Biochemist: A tyrosine on a helix, with a glutamate beside it and leucines about a turn away on either side, marks the site on this target. The protein is a maleylpyruvate isomerase family mycothiol-dependent enzyme from Intrasporangiaceae, or possibly one domain of it, and the binder is a nanobody.

The target sequence is: MPDLGLLKRHTELLLGSARELTDTSAPSLCTGWSRGHVLTHIARNADGMAALCRSALEGTGETMYRSDESRDSDIEAGAHRPVTALVDDLATSAAVLDPLLTRLGPEHADLTVERTPGGHRFRVGDLIGLRLREVVYHHVDLATAFTFADVEADLVAAFLNDEYLRLGAEPGHAARAADLLWRARGIRD

The starting nanobody is: QVQLQESGGGLVQPGGSLTLSCAASGYTLNSMAYGWFRQAPGKENEGVAAIFVKGDITTYADSVKGRFTISRDNAKDTVYLRMNSLKPEDTAIYYCASLRVDDDTKLLIDYWGQGTQVTVSS

How do we judge a mutation?

Structural biologist: Each variant is compared with the parent, the best design so far. All structures and binding effects here are computed, and none is measured. Numbering runs sequentially along each chain and follows no antibody scheme.

Biochemist: The first trial is Phe52→Gly/Thr105→Ser/Tyr111→His on the nanobody. What do those residues touch?

Structural biologist: The starting design has no reliable placement on the target, so we cannot say. The set is predicted to impair binding. It trims side chains in CDR2 and CDR3, two of the binding loops, and the placement stays uncertain.

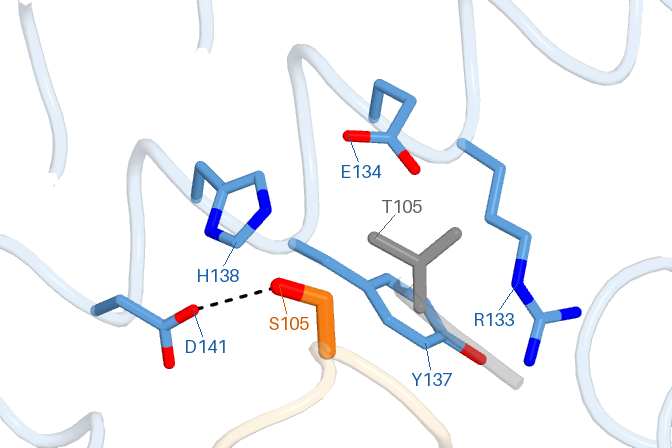
Thr105→Ser near target Arg133, Glu134, Tyr137 and His138, with the old side chain gray, the new one orange and target residues blue. The close-ups each come from a single predicted structure, whose polar contacts are dashed; the description keeps to bonds found in a majority of the models.

Biochemist: What about Phe52→Tyr/Asp103→Arg/Thr105→Trp, in the same loops?

Structural biologist: The old contacts are again unknown, and this too is predicted to impair binding. It adds bulk and reverses a charge, but no dependable pose emerges to show which matters.

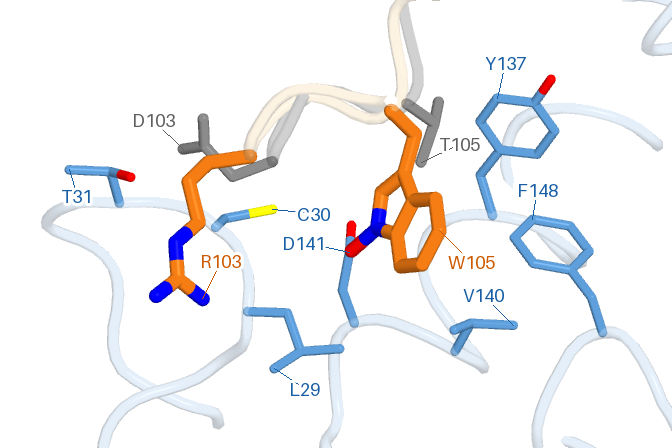
Asp103→Arg/Thr105→Trp near target Leu29, Cys30, Tyr137 and Phe148, with the parent laid onto the variant's pose.

Biochemist: And Asn30→Gln/Asp103→Arg/Thr105→Trp, which brings in CDR1?

Structural biologist: Binding is predicted to be impaired, with the pose still unresolved. The shared Arg103 and Trp105 are suspects, though neither is tested alone.

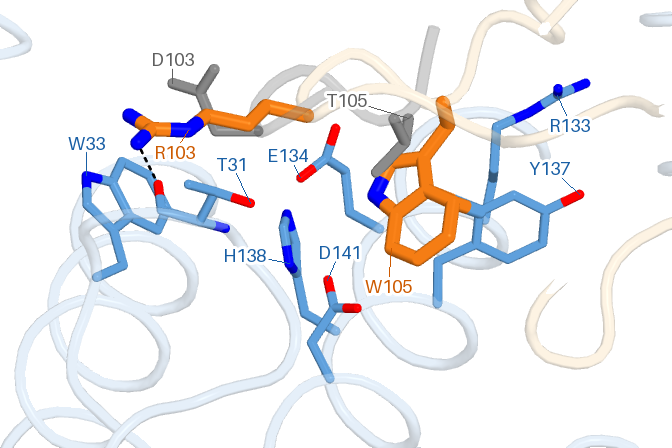
Asp103→Arg/Thr105→Trp near target Thr31, Trp33, Arg133 and Tyr137.

Biochemist: Val101→Ile/Asp103→Glu/Asp104→Glu lengthens neighboring CDR3 side chains. How does that fare?

Structural biologist: It is predicted to impair binding even though the charges are preserved. Neither version docks convincingly, so contacts offer no explanation.

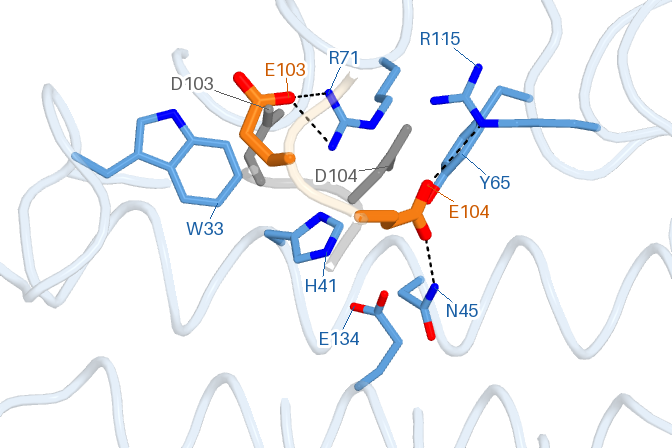
Asp103→Glu/Asp104→Glu near target Trp33, Arg71, Arg115 and Glu134.

Biochemist: Ile109→Leu, on its own in CDR3?

Structural biologist: Just moving the side chain's branch point is predicted to impair binding. Shape may matter here, but there is no trustworthy interface to check.

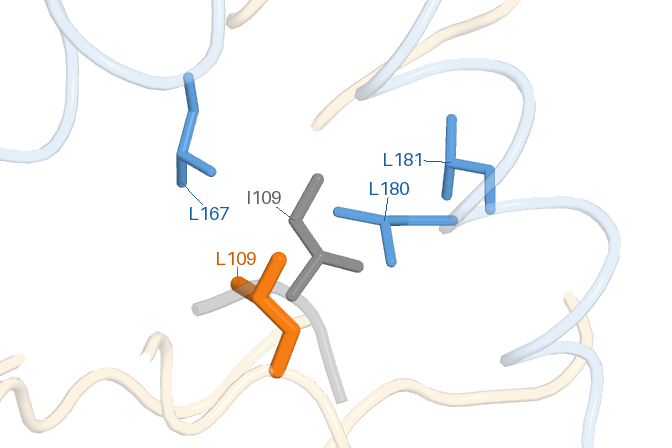
Ile109→Leu near target Leu167, Leu180 and Leu181.

Biochemist: What does Asn30→Glu/Val101→Ile/Leu107→Arg do?

Structural biologist: The prediction is impaired binding. It puts new charges in CDR1 and CDR3, whose partners remain unknown before and after.

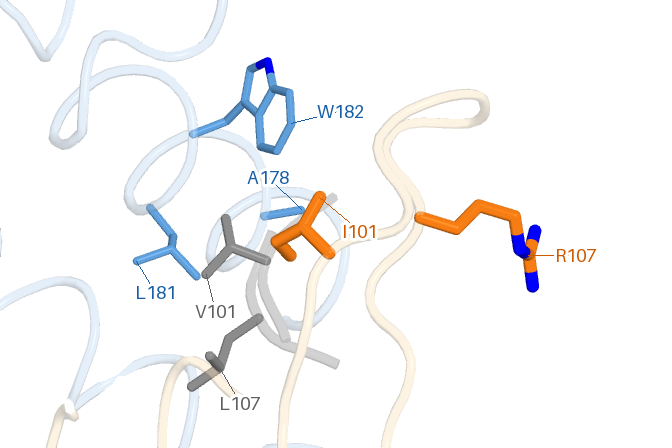
Val101→Ile/Leu107→Arg near target Ala178, Leu181 and Trp182, with the parent laid onto the variant's pose.

Biochemist: Take Lys54→Arg/Ile57→Lys/Leu99→Tyr, spanning CDR2 and CDR3.

Structural biologist: That is predicted to impair binding as well. Trading aliphatic residues for more polar ones might cost packing, but without a settled pose this is a guess.

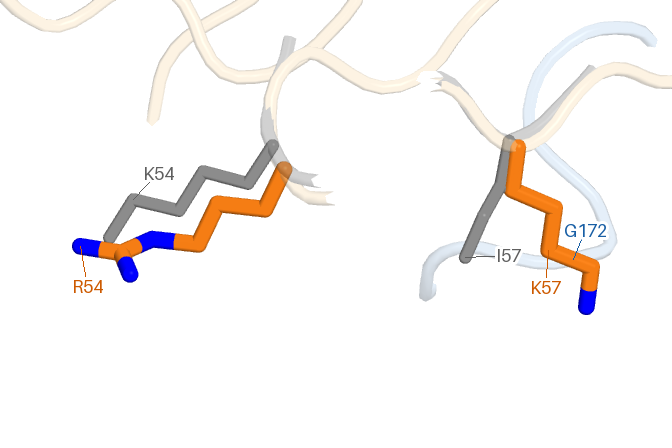
Lys54→Arg/Ile57→Lys near target Gly172, with the parent laid onto the variant's pose.

Biochemist: And Ala33→Phe/Lys106→Arg/Leu107→Pro?

Structural biologist: Adding a ring to CDR1 and a proline to CDR3, along with the arginine, is predicted to impair binding. The placement gives no firm clue why, and the starting design remains the parent.

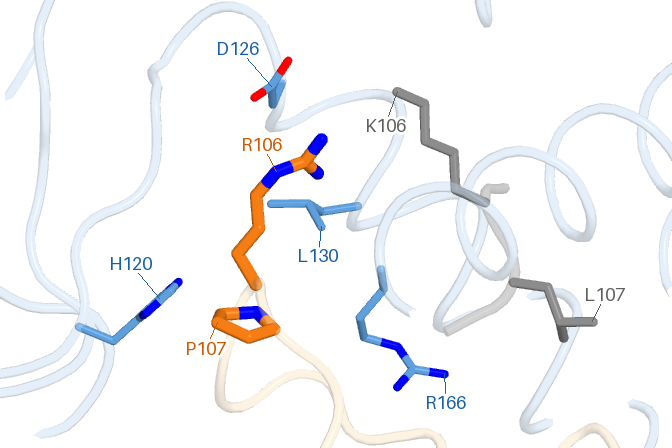
Lys106→Arg/Leu107→Pro near target His120, Asp126, Leu130 and Arg166, with the parent laid onto the variant's pose.

Biochemist: What about Ala50→Pro, at the start of CDR2?

Structural biologist: The alanine has no assignable partner. The mutation is predicted to improve binding, and the nanobody now takes a well-defined position, with Pro50 against the target's Tyr164. Proline rings often sit well on aromatic faces, and a stiffer backbone may also help. This becomes the parent.

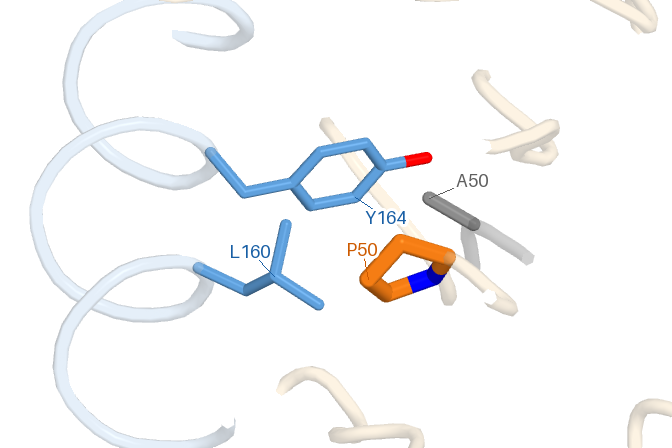
Ala50→Pro beside target Leu160 and Tyr164.

Biochemist: On that parent, how does Val101→Ile do by itself?

Structural biologist: Val101 rests against the target's Tyr137. The mutation is predicted to leave binding essentially unchanged. Isoleucine also reaches target Phe148, and the nanobody's Gln39 gains a backbone hydrogen bond with target Trp182, so the contacts do not explain the lack of benefit. The parent keeps valine.

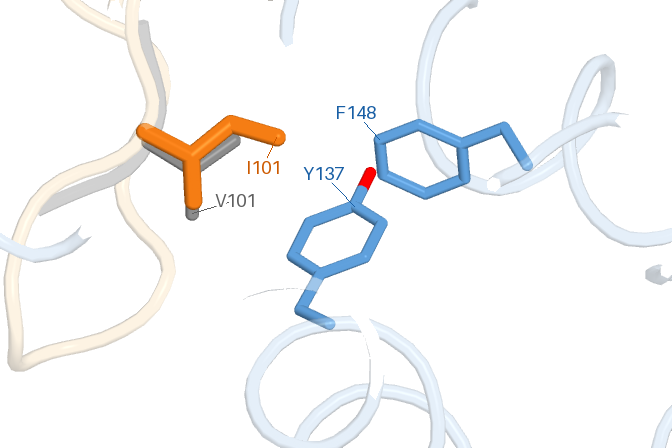
Val101→Ile beside target Tyr137 and Phe148.

Biochemist: Asp103→Pro, then?

Structural biologist: Asp103 lies against the target's Trp33 and makes a salt bridge and a backbone hydrogen bond with Arg71, though it is also near the like-charged Asp72. Proline is predicted to impair binding severely, and the pose becomes unreliable. Losing the charge and constraining the loop probably both undermine the pairing with Arg71.

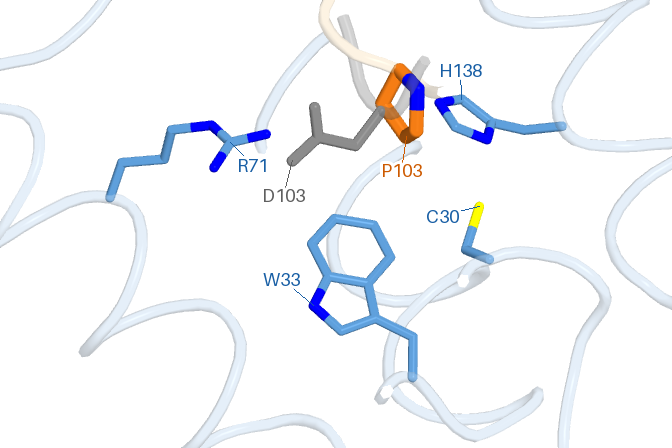
Asp103→Pro near target Cys30, Trp33, Arg71 and His138.

Biochemist: What happens with Gly35→Ala/Thr105→Lys/Tyr111→Leu?

Structural biologist: Gly35 grazes the target's Tyr164, and Tyr111 has no lasting partner. Thr105 nestles among target Arg133, Glu134, Tyr137 and His138, hydrogen bonding to the arginine. The set is predicted to impair binding greatly, leaving no clear pose. A long, positive lysine may fit poorly beside Arg133, but the other mutations could contribute.

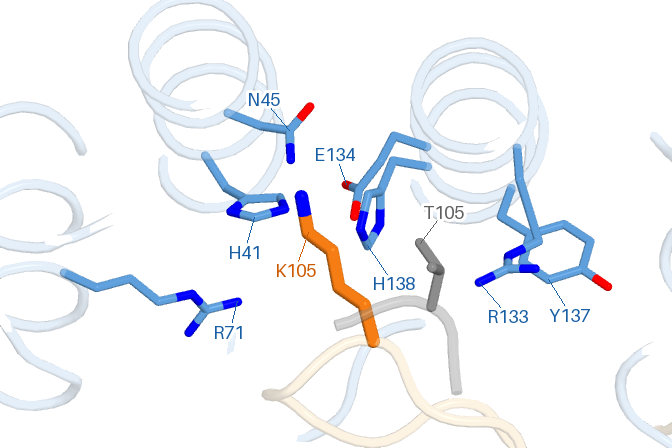
Thr105→Lys near target Arg133, Glu134, Tyr137 and His138, with the variant laid onto the parent's pose.

Biochemist: And Pro50→Tyr/Thr105→His/Ile109→Met?

Structural biologist: Pro50 meets the target's Tyr164, Thr105 fills the niche just described, and Ile109 leans on target Leu167. Binding is predicted to be sharply impaired, and the defined placement disappears. Giving up the proline is a plausible cause, as is crowding at 105, but they cannot be separated.

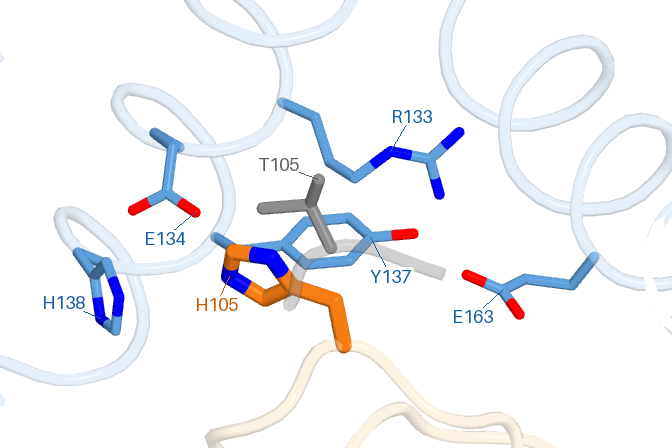
Thr105→His near target Arg133, Glu134, Tyr137 and His138.

Biochemist: How about Leu99→Val?

Structural biologist: Leu99 also presses against the target's Tyr164. This lone mutation is predicted to impair binding badly, with no credible pose left. Valine is shorter and branches nearer the backbone, so the site probably needs leucine's particular reach and shape.

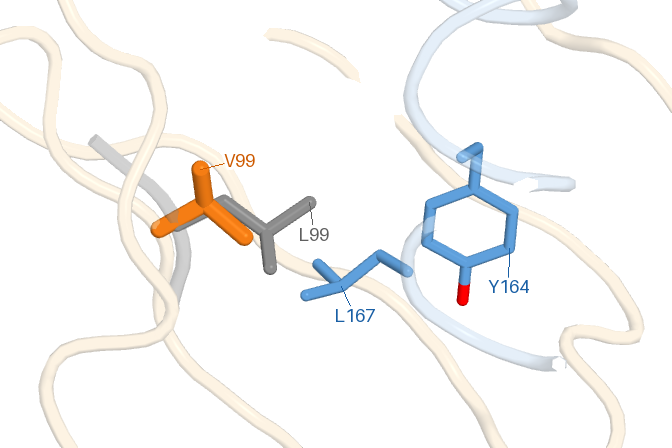
Leu99→Val near target Tyr164 and Leu167, with the variant laid onto the parent's pose.

Biochemist: What of Leu99→Phe/Leu107→Phe/Ile109→Phe?

Structural biologist: Leu99 touches the target's Tyr164, and Ile109 its Leu167. Leu107 contacts both of those and Glu163, with backbone hydrogen bonds to Glu163 and Arg166. The prediction is heavily impaired binding, and the pose is lost. So many rigid rings together may overcrowd this helix face, which does not rule out a ring at any single position.

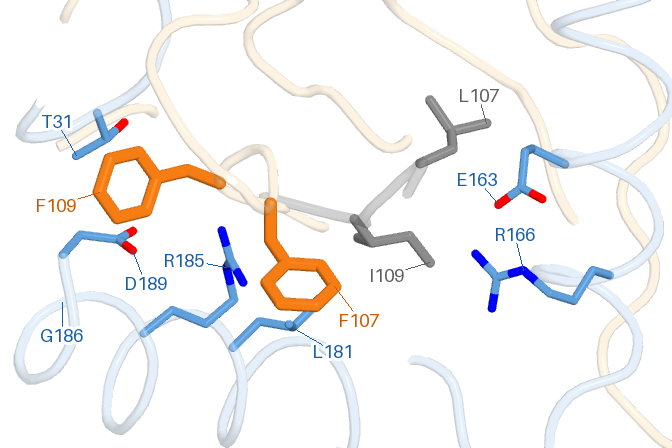
Leu107→Phe/Ile109→Phe near target Glu163, Arg166, Leu181 and Arg185, with the variant laid onto the parent's pose.

Biochemist: What does Phe52→Met/Val101→Ile/Lys106→Arg do?

Structural biologist: Phe52 sits on the target's Phe148, Val156 and Leu160, Val101 on Tyr137, and Lys106 only brushes Glu163 and Arg166. Together the mutations are predicted to improve binding, and all are carried forward.

Met52 keeps Phe148 and Leu160, while Ile101 adds Phe148. Arg106 forms a salt bridge with Glu163 and lies along Arg166, at the price of positive charge near Arg133 and Arg166. Elsewhere, the nanobody's Ala49 loses a backbone hydrogen bond with Tyr164, and its Asp103 is no longer close to target Asp72. Since Ile101 alone makes no real difference, the flexible methionine, the salt bridge or the combination probably accounts for the gain.

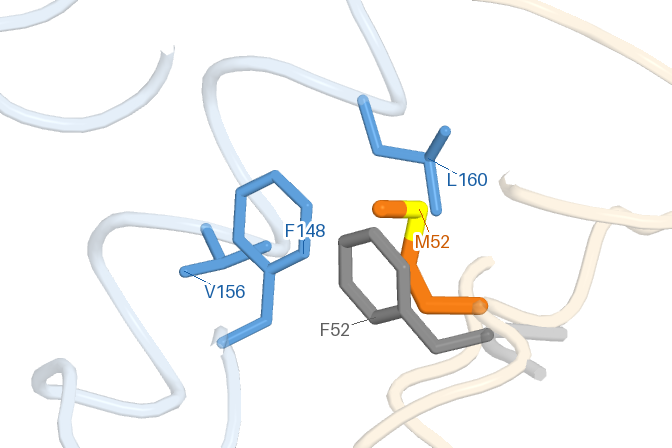
Phe52→Met beside target Phe148, Val156 and Leu160.

Biochemist: And Thr58→Ser/Arg100→Thr/Leu107→Trp?

Structural biologist: Thr58 skims the target's Ala157, Arg100 has no consistent contact, and Leu107 lies against Glu163, Tyr164 and Leu167, with its backbone bonds to Glu163 and Arg166. The set is predicted to improve binding greatly and becomes the parent.

The pose shifts. Trp107 hydrogen bonds to target Tyr137 and fits against it, Leu160 and Glu163. Ser58 lightly meets Leu160, as Thr100 does Ala178 and Trp182. The nanobody's Met32 moves from Phe148 to Leu29, Met52 regains Val156, and Ile57 reaches Ala153. Arg106 loses its salt bridge but also leaves Arg133. Tryptophan offers both a broad surface and a hydrogen bond donor, making it a likely contributor, though no variant isolates it.

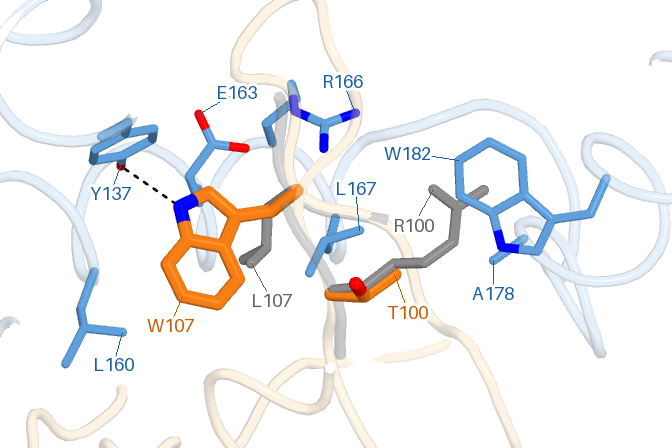
Arg100→Thr/Leu107→Trp near target Tyr137, Leu160, Glu163, Ala178 and Trp182.

Biochemist: Which design comes out best overall?

Structural biologist: That one, carrying Ala50→Pro/Phe52→Met/Thr58→Ser/Arg100→Thr/Val101→Ile/Lys106→Arg/Leu107→Trp. Its modelled interface is confident, and it is predicted to bind far better than the start.

Its sequence is: QVQLQESGGGLVQPGGSLTLSCAASGYTLNSMAYGWFRQAPGKENEGVAPIMVKGDISTYADSVKGRFTISRDNAKDTVYLRMNSLKPEDTAIYYCASLTIDDDTRWLIDYWGQGTQVTVSS

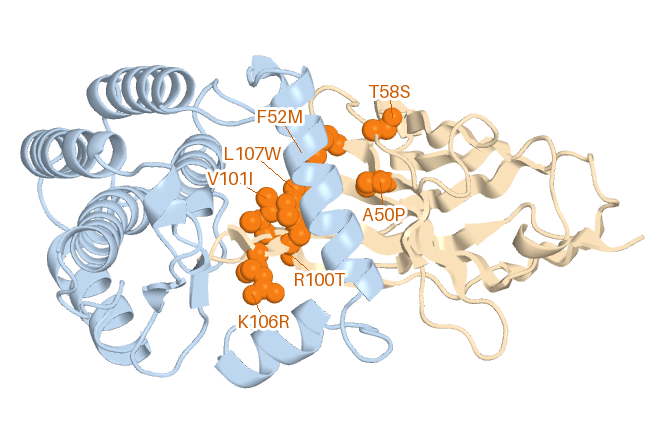
The final complex, with the target pale blue, the nanobody pale orange and side chains that differ from the start as orange spheres.

Biochemist: So what does this target want from a binder?

Structural biologist: The predictions favor close nonpolar packing along its helices. Target Tyr164 takes proline at nanobody position 50, plus backbone hydrogen bonds with framework residues 47, 48 and 61. The surface from target Phe148 to Leu160 suits Met52 and Ile57, and Leu167 suits Phe37 and Ile109. Target Tyr137 accepts an aliphatic residue at 101 and tryptophan at 107.

Polar contacts complete the fit. The favored design keeps small, hydrogen-bonding Thr105 by target Arg133, and acidic residues facing target arginines: Asp103 with Arg71 and Arg185, Asp104 with Arg71 and Arg115, and Asp110 with Arg188.

The predictions argue most clearly against proline at 103 and valine at 99, even though Leu99 is not among the final contacts. With less certainty, because those mutations come in groups, they also disfavor bulky or positive residues at 105 and installing phenylalanines at 99, 107 and 109 together.